# Shaping a nanobody interface against a DUF6968 protein

The target is a DUF6968 family protein from Brevibacterium aurantiacum, and the sequence used may represent one domain of it.

Target sequence: MFTHIFYSHFHGASVRVSMDRPQQQHDGDYYCTVNIQCAKAEVDTSMNAYGVDPFQAIEAAVTIARAQMKHMDPELIVS

The binder is a nanobody of 118 residues, numbered sequentially rather than by an antibody convention.

Starting design: QVQLQESGGGLVQAGGSLRLSCAASGTTLSRSMSGWYRQAPGKEREFVATIWNDGSTNYADSVKGRFTISRDNAKNTVYLQMNSLKPEDTAVYYCAVLDLYRGVNTYWGQGTQVTVSS

In silico complex, binder last:
């Protein structure tokens, strides 16, 4: 599991972003689960990103995670 | 600057073995997903093997049981051990790295030719 923690100035609290290892579905495609957690904001949300191979699934997951980080702190700069 | 240096390709007879290496600089493989893709002439590039930052692995069905991906974090290098090689394994093999702290872009090596003769 990959985990990144950052401080949200918007919520005044730490936010935990995590991504699980890529896992294969029965149809051969891959998924990666992204979780966003911030107890103060009462956020604990999981989403799946999909791809035909592990790299595509992770690229999609990183894209989702970065969008969720900006949602949790709109002034956050993610490159 | 991310740089990926591939080595270990060559010509080998069917049934033989090769070990590919990809030494990385400007990125840290222990926080990345690393892997190998290959492209044969006239075909789309295909996934071969990946290793997640925690060391868990995934393999394409066509190489399961024959190929092994591994990583040496101290040398910042990812390997592909290829055994029981077949002519259909002939391709250019590319190292790929996605550093989870650097964003969404996948970095690619220049490729190394593997040719398996019958």
């Amino acid at each position: 599991m990959f985990t990144h923690i950052f401080y949200s100035h918007f919520h005044g609290a730490s936010v935990r972003v995590s991504m699980d290892r890529p896992q294969q579905q029965h149809d051969g495609d891959y998924y990666c689960t992204v979780n966003i957690q911030c107890a103060k904001a009462e956020v604990d949300t999981s989403m799946n990103a999909y791809g035909v191979d592990p790299f595509q699934a992770i690229e999609a997951a990183v894209t989702i995670a970065r969008a969720q980080m900006k949602h949790m702190d709109p002034e956050l700069i993610v490159s | 600057q991310v740089q990926l240096q591939e080595s270990g390709g060559g010509l080998v007879q069917a049934g033989g073995s090769l070990r590919l290496s990809c030494a990385a600089s400007g990125t840290t493989l222990s926080r990345s997903m690393s892997g190998w893709y290959r492209q044969a002439p006239g075909k789309e590039r295909e996934f071969v093997a990946t290793i997640w930052n925690d060391g868990s692995t995934n393999y394409a069905d066509s190489v399961k049981g024959r190929f092994t991906i591994s990583r040496d974090n101290a040398k910042n290098t990812v390997y592909l051990q290829m055994n029981s090689l077949k002519p259909e394994d002939t391709a250019v093999y590319y190292c790929a790295v996605l550093d989870l702290y650097r964003g969404v872009n996948t970095y690619w090596g220049q490729g190394t030719q593997v040719t398996v003769s019958s």

The site centres on a target helix bearing P54, F55, I58, E59 and V62. Beside it lie the target's strand residues F2 and Y30 and loop residues D20, R21, P22 and D53. The nanobody meets this surface with its three CDR loops and with framework residues Y37 and F47.

Every structure and outcome here is computed, and none comes from an assay. All mutations are in the binder, and each mutant is built from and compared with the running best, initially the starting design.

## Around the target helix and P22

The first mutant combines G35P, N58Y and L98F. G35 grazes target F55, N58 hydrogen-bonds to the target's P22 backbone and rests against Y30 and P54, and L98 lies on target F55, I58 and E59. Carrying these mutations, the binder is predicted to attach less firmly. No reliable binding geometry emerges, so the loss cannot be traced to any one change.

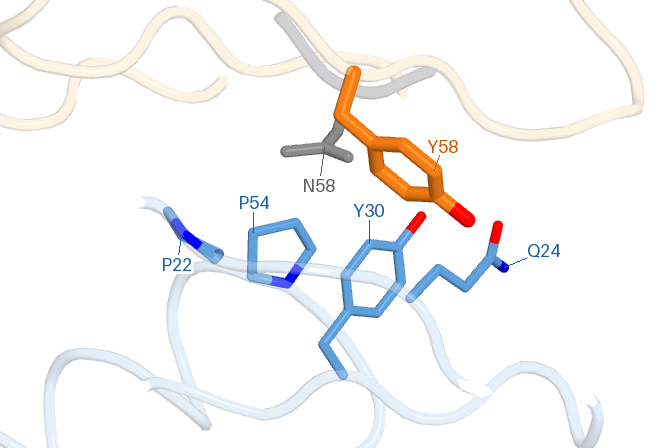
N58Y near target P22, Q24, Y30 and P54, with the old side chain gray, the new one orange and target residues blue. Only one of the repeated predictions is pictured each time, with dashes for its possible hydrogen bonds; a bond that most other predictions lack is treated as absent in the text.

W52L replaces a CDR2 tryptophan that spans target D20, R21, P22 and I58. Should it be adopted, the target is expected to be held far more weakly. The mutant has no dependable placement, probably because leucine cannot cover the area that the broad indole ring does.

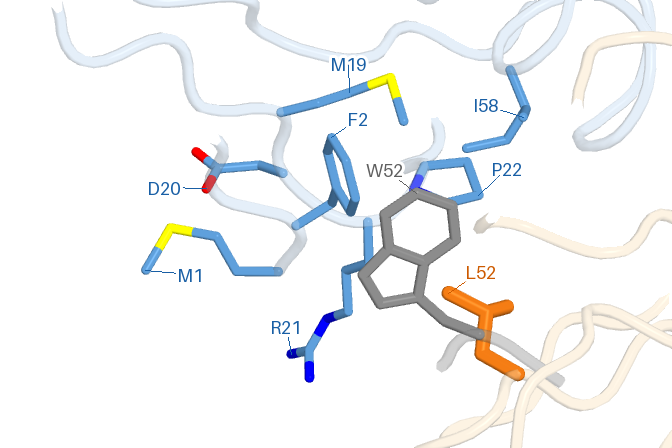
W52L among target F2, M19, D20, R21, P22 and I58.

T106K alters a CDR3 threonine that touches target F55 and hydrogen-bonds to E59. With it in place, the modelled binder appears to outbind the running best. Lysine keeps the F55 contact and forms a salt bridge with E59, while binder W52 also reaches target F2. Pairing the carboxylate with a positive charge likely explains the gain, and T106K is carried forward.

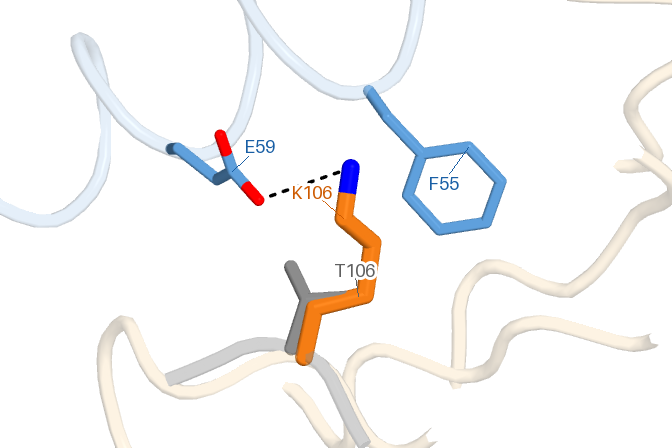
T106K beside target F55 and E59.

N58F removes the asparagine that bonds to the target's P22 backbone and contacts Y30 and P54. The prediction is a large loss for binding. No convincing complex forms. Phenylalanine cannot make that hydrogen bond, and in this background its ring may find nothing to compensate.

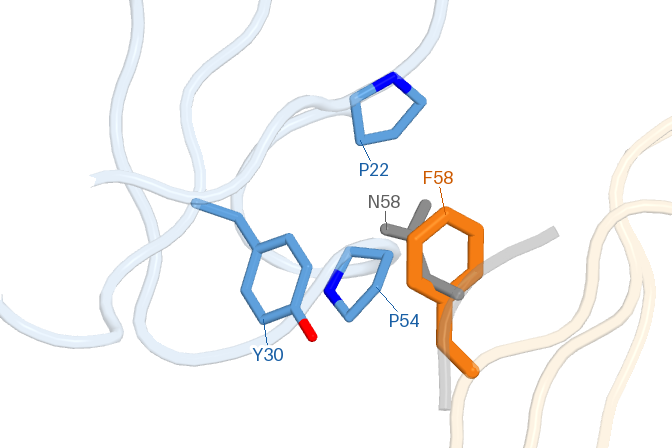
N58F near target P22, Y30 and P54.

The next mutant joins M33F and S34A in CDR1 with N58F. M33 lies against target P22, P54, F55 and I58, S34 only brushes F55, and N58 has the contacts just described. In a word, the predicted binding is better.

The binder shifts its seat. F33 occupies a hydrophobic patch of target F2, M19, I58 and V62, A34 still brushes F55, and F58 covers R21, P22 and P54. Binder F47 gains target F55, and binder D54 and S56 gain a salt bridge and a hydrogen bond, respectively, to R21. Binder Y101 and V104 give up target F2 and V62. Since N58F alone is unfavorable, its ring seems to need the setting that the CDR1 changes provide. All three mutations are carried forward.

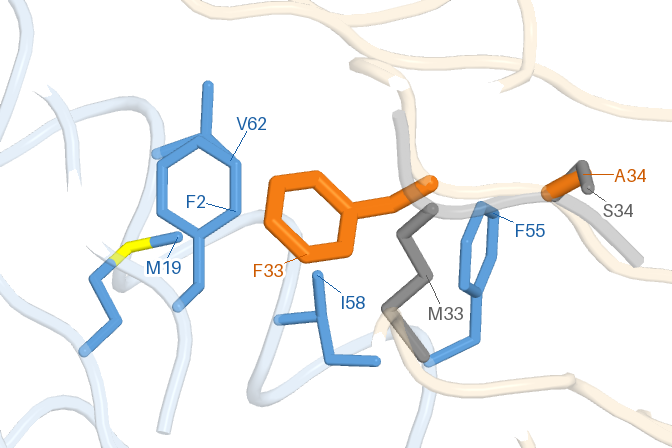
M33F and S34A with target F2, M19, F55, I58 and V62.

## The F55 and R21 contacts

T50Q and G103S come together. T50 sits against target F55, while the G103 backbone hydrogen-bonds to target R66 and the S79 backbone. With both introduced, the computed affinity falls sharply. The binder finds no clear orientation. Glutamine may crowd F55, or serine may disturb a backbone shape that glycine allows.

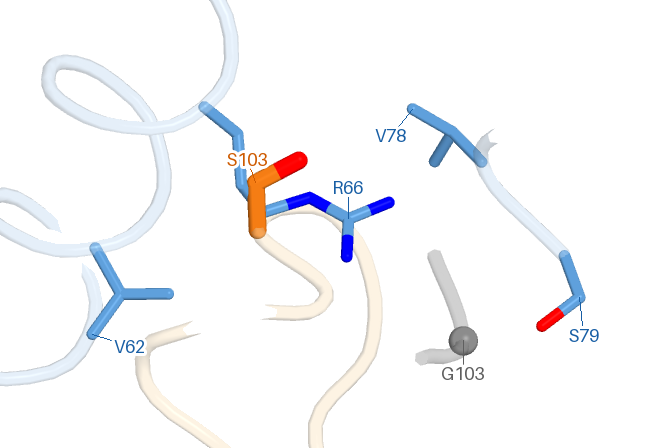
G103S near target V62, R66, V78 and S79.

Another mutant pairs T50S with L98F. T50 contacts target F55, and L98 now lies along target F55, I58, E59 and V62. Carrying the pair, the binder is predicted to attach much less firmly. Both new residues keep those partners, but binder F33 leaves target F2, M19 and V62 for P54 and F55, and binder F58 picks up Y30. Displacing F33 from its patch is a plausible cause, though neither mutation is isolated.

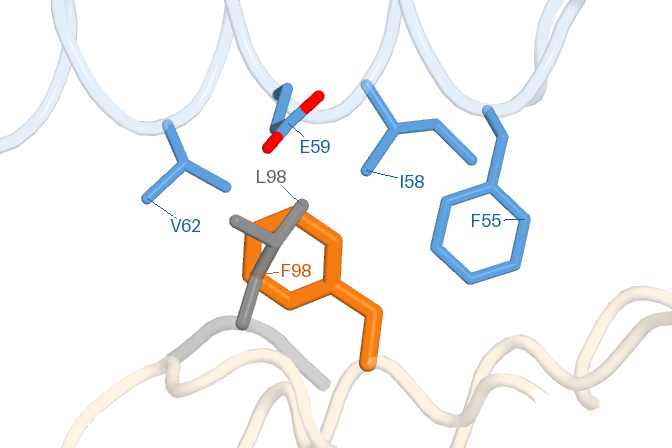
L98F against target F55, I58, E59 and V62.

D54E lengthens the CDR2 aspartate that forms a salt bridge with target R21. Should it be adopted, the predicted hold on the target is weaker. Glutamate merely skims target M1, and both the bridge and the hydrogen bond from binder S56 to R21 disappear. The charge is unchanged, so the extra methylene probably misplaces the carboxylate.

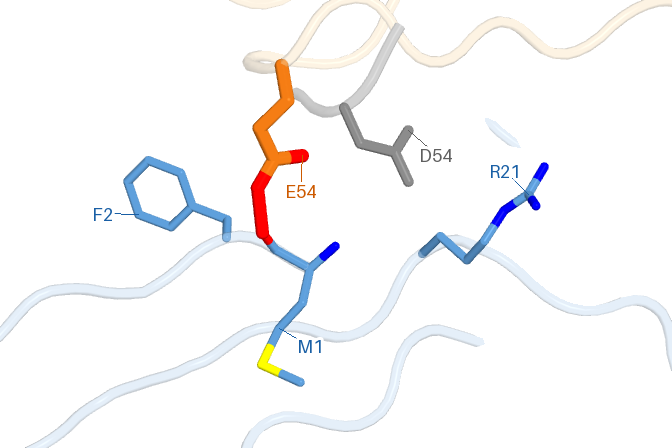
D54E with target M1, F2 and R21.

F58L exchanges the ring covering target R21, P22 and P54 for a smaller aliphatic group. With it in place, the binder is expected to fall far short of the running best. Leucine touches target P22, Y30 and P54 but not R21. The binder moves, and its F33 trades target F2, M19 and V62 for P22, P54 and F55, much like the original methionine. This suggests that F58 helps hold F33 in its patch.

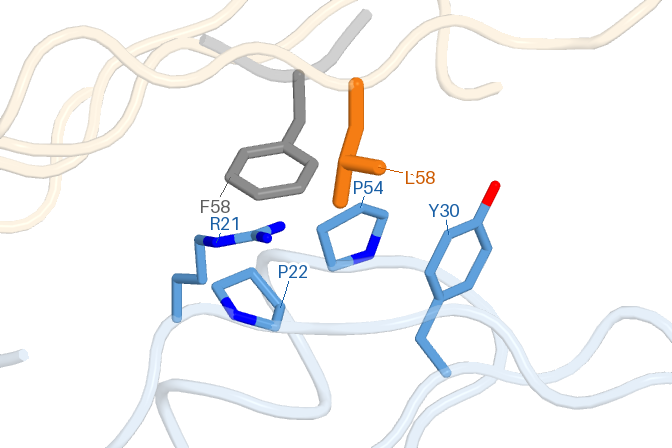
F58L with target R21, P22, Y30 and P54.

W52Y, F58N and G103P are tested together. W52 now spans target F2, M19, D20, R21, P22 and I58, F58 covers target R21, P22 and P54, and G103 makes backbone bonds to target R66 and S79. The combination is modelled as a heavy loss for binding. No trustworthy complex results. Shrinking one ring, removing another and stiffening CDR3 could each contribute.

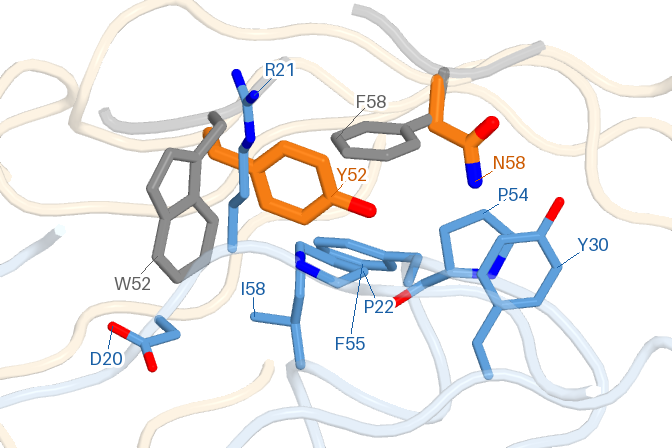
W52Y and F58N near target D20, R21, P22, Y30, P54, F55 and I58.

## CDR3 and its neighbors

L98I moves the branch point of the side chain lying on target F55, I58, E59 and V62. The predicted effect, in a word, is neutral. Isoleucine reaches the same residues, so this face of the helix seems to accept either shape at the same volume. The running best keeps leucine.

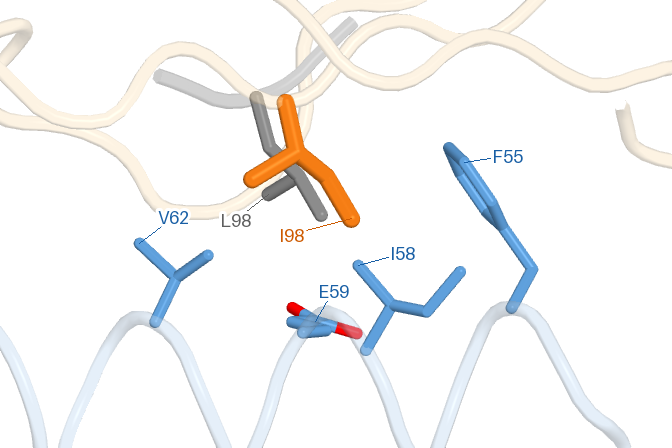
L98I against target F55, I58, E59 and V62.

T50S and L98F return, now with R102H. T50 touches target F55, L98 lies along the helix, and the R102 backbone hydrogen-bonds to target R66. With these introduced, the computed affinity drops steeply. S50 and F98 keep their partners, but H102 makes no lasting contact and the binder shifts. Its F33 again leaves target F2, M19 and V62 for P54 and F55. The pair does this without R102H, so histidine is not needed to explain the loss.

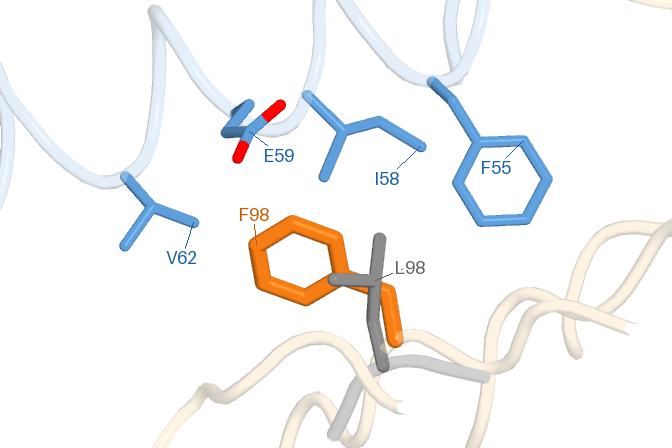
L98F beside target F55, I58, E59 and V62.

A96L, R102K and Y107F all fall in CDR3. A96 touches target F55, R102 bonds to target R66 through its backbone, and Y107 has no persistent partner. Carrying all three, the binder is expected to attach less firmly. L96 still meets F55, K102 keeps the backbone bond and F107 remains unengaged, so the contacts do not explain the result.

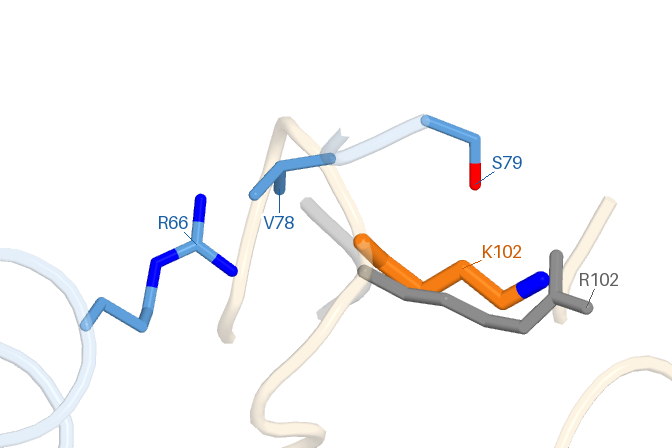
R102K near target R66, V78 and S79.

The next mutant carries N53G, L98W and R102W. N53 rests on target F2, L98 on the helix from F55 to V62, and R102 makes its backbone bond to target R66. Should these be adopted, the target is predicted to be held much more weakly. No credible pose emerges. Tryptophan may be too bulky at position 98, though the other changes could equally be responsible.

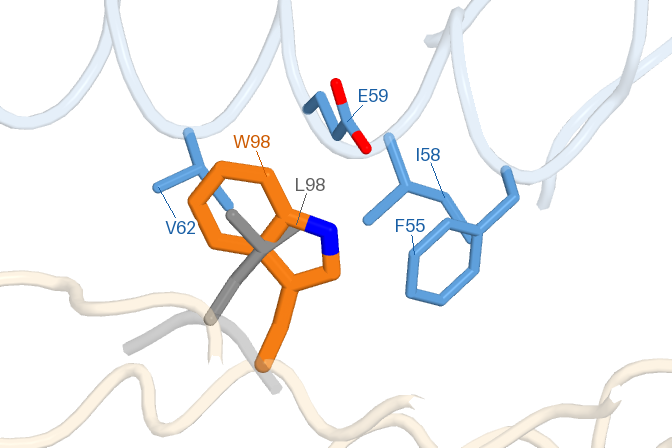
L98W near target F55, I58, E59 and V62.

Y101F removes a hydroxyl. The tyrosine now hydrogen-bonds to target H4, contacts H4, M69 and L76, and pairs its backbone with that of S79. With the mutation in place, the modelled binder appears to match the running best. F101 retains only the packing against H4 and M69, while binder W52 loses target F2 and binder L98 loses V62. The hydroxyl therefore seems dispensable, although the running best keeps tyrosine.

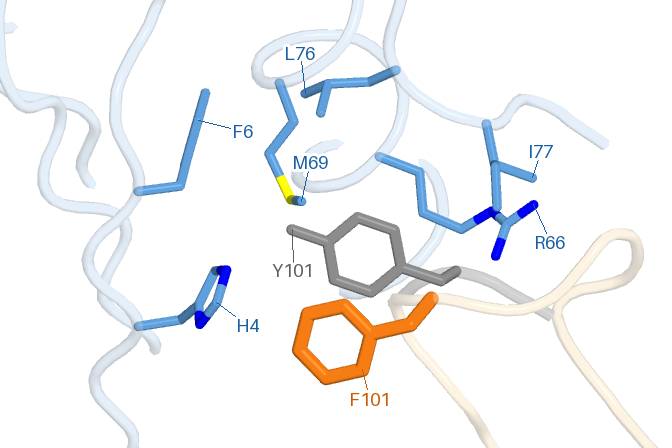
Y101F among target H4, F6, R66, M69, L76 and I77.

F33N, F58N and K106L alter all three CDRs. F33 fills the target's F2, M19, I58 and V62 patch, F58 covers target R21, P22 and P54, and K106 pairs with target E59. The prediction is a severe loss for binding. The binder has no well-defined position, plausibly because two aromatic contacts and a salt bridge are removed at once.

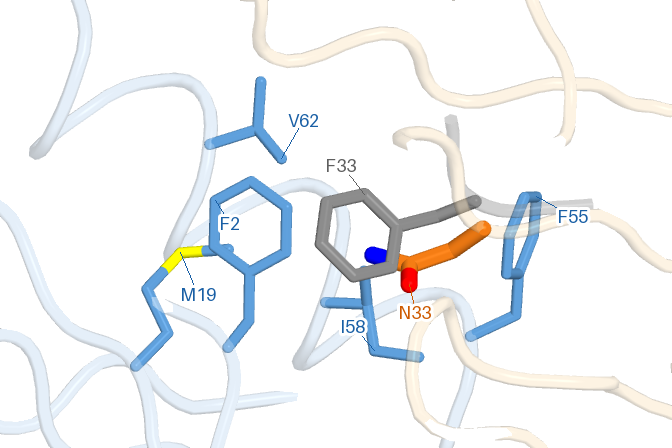
F33N near target F2, M19, F55, I58 and V62.

W52L is now combined with Y101T and N105R. W52 spans target F2, M19 through P22 and I58, Y101 engages target H4, M69, L76 and S79, and N105 hydrogen-bonds to target T63. Summed up in a word, the predicted binding is worse. L52 retains only F2 and I58, and neither T101 nor R105 holds a partner. Binder V104 gains target V62, but binder F33 and L98 lose it, and F33 also loses M19. Reduced hydrophobic coverage likely contributes, consistent with W52L alone.

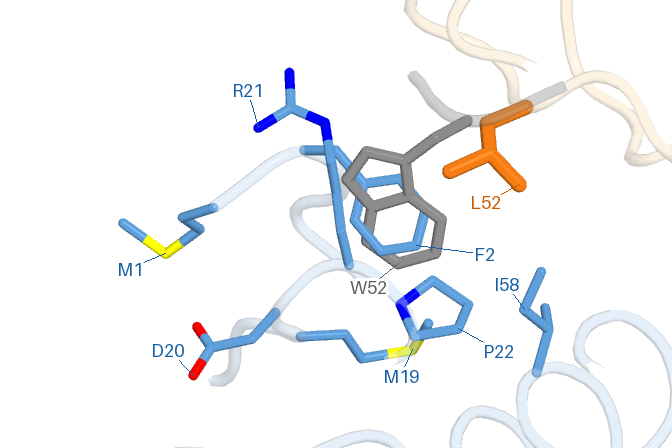
W52L with target F2, M19, D20, R21, P22 and I58.

N53V is paired with R102G. N53 rests on target F2, and the R102 backbone bonds to target R66. With both introduced, the computed affinity rises. V53 keeps the F2 contact, while G102 only grazes target R66 and V78. Binder Y101 gains target V78, and binder L98 releases F55. Valine may suit the F2 ring better than an amide does, and glycine may relax the loop or remove a positive charge near R66. Their contributions cannot be separated, and both are carried forward.

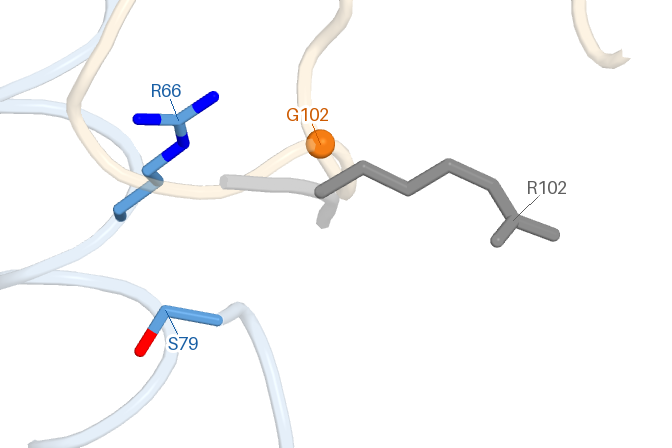
R102G near target R66 and S79.

## The assembled interface

The best design overall carries M33F, S34A, N53V, N58F, R102G and T106K. It is predicted to bind far better than the starting design, with a confidently modelled interface.

Final design: QVQLQESGGGLVQAGGSLRLSCAASGTTLSRSFAGWYRQAPGKEREFVATIWVDGSTFYADSVKGRFTISRDNAKNTVYLQMNSLKPEDTAVYYCAVLDLYGGVNKYWGQGTQVTVSS

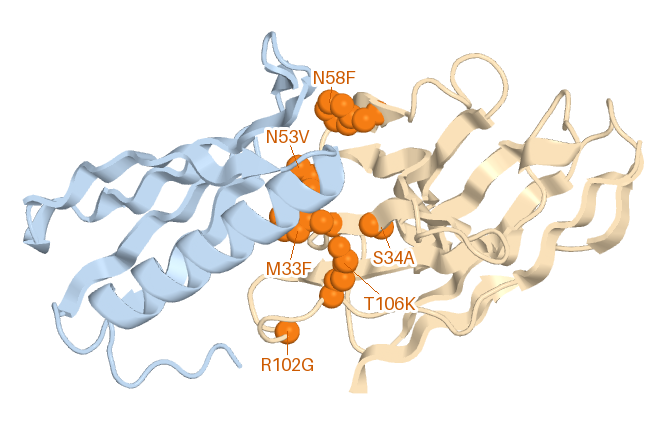
The final complex, with the target pale blue, the binder pale orange and side chains that differ from the start as orange spheres.

## What the target asks of a binder

The predictions favor an aromatic core: binder F33 in the target's F2, M19, I58 and V62 patch, W52 across F2 and M19 through P22, and F58 over R21, P22 and P54. The two phenylalanines appear to work together. Binder Y37, F47, T50 and A96 surround target F55, with Y37 also bonding to D53.

Along the target helix, they favor leucine or isoleucine at binder position 98 and lysine at 106 to pair with E59. Position 101 accepts tyrosine or phenylalanine against target H4 and M69, while the backbones of binder D99 and L100 bond to R66. Aspartate is preferred to glutamate at 54, and valine at 53 with glycine at 102 is favored as a pair.

The predictions argue against shrinking the rings at binder positions 52 and 58, adding F58 without its CDR1 partners, and any change that draws F33 out of its patch. Aromatics at 98 and replacements for T50 or G103 also warrant caution, although these are tested only in combination.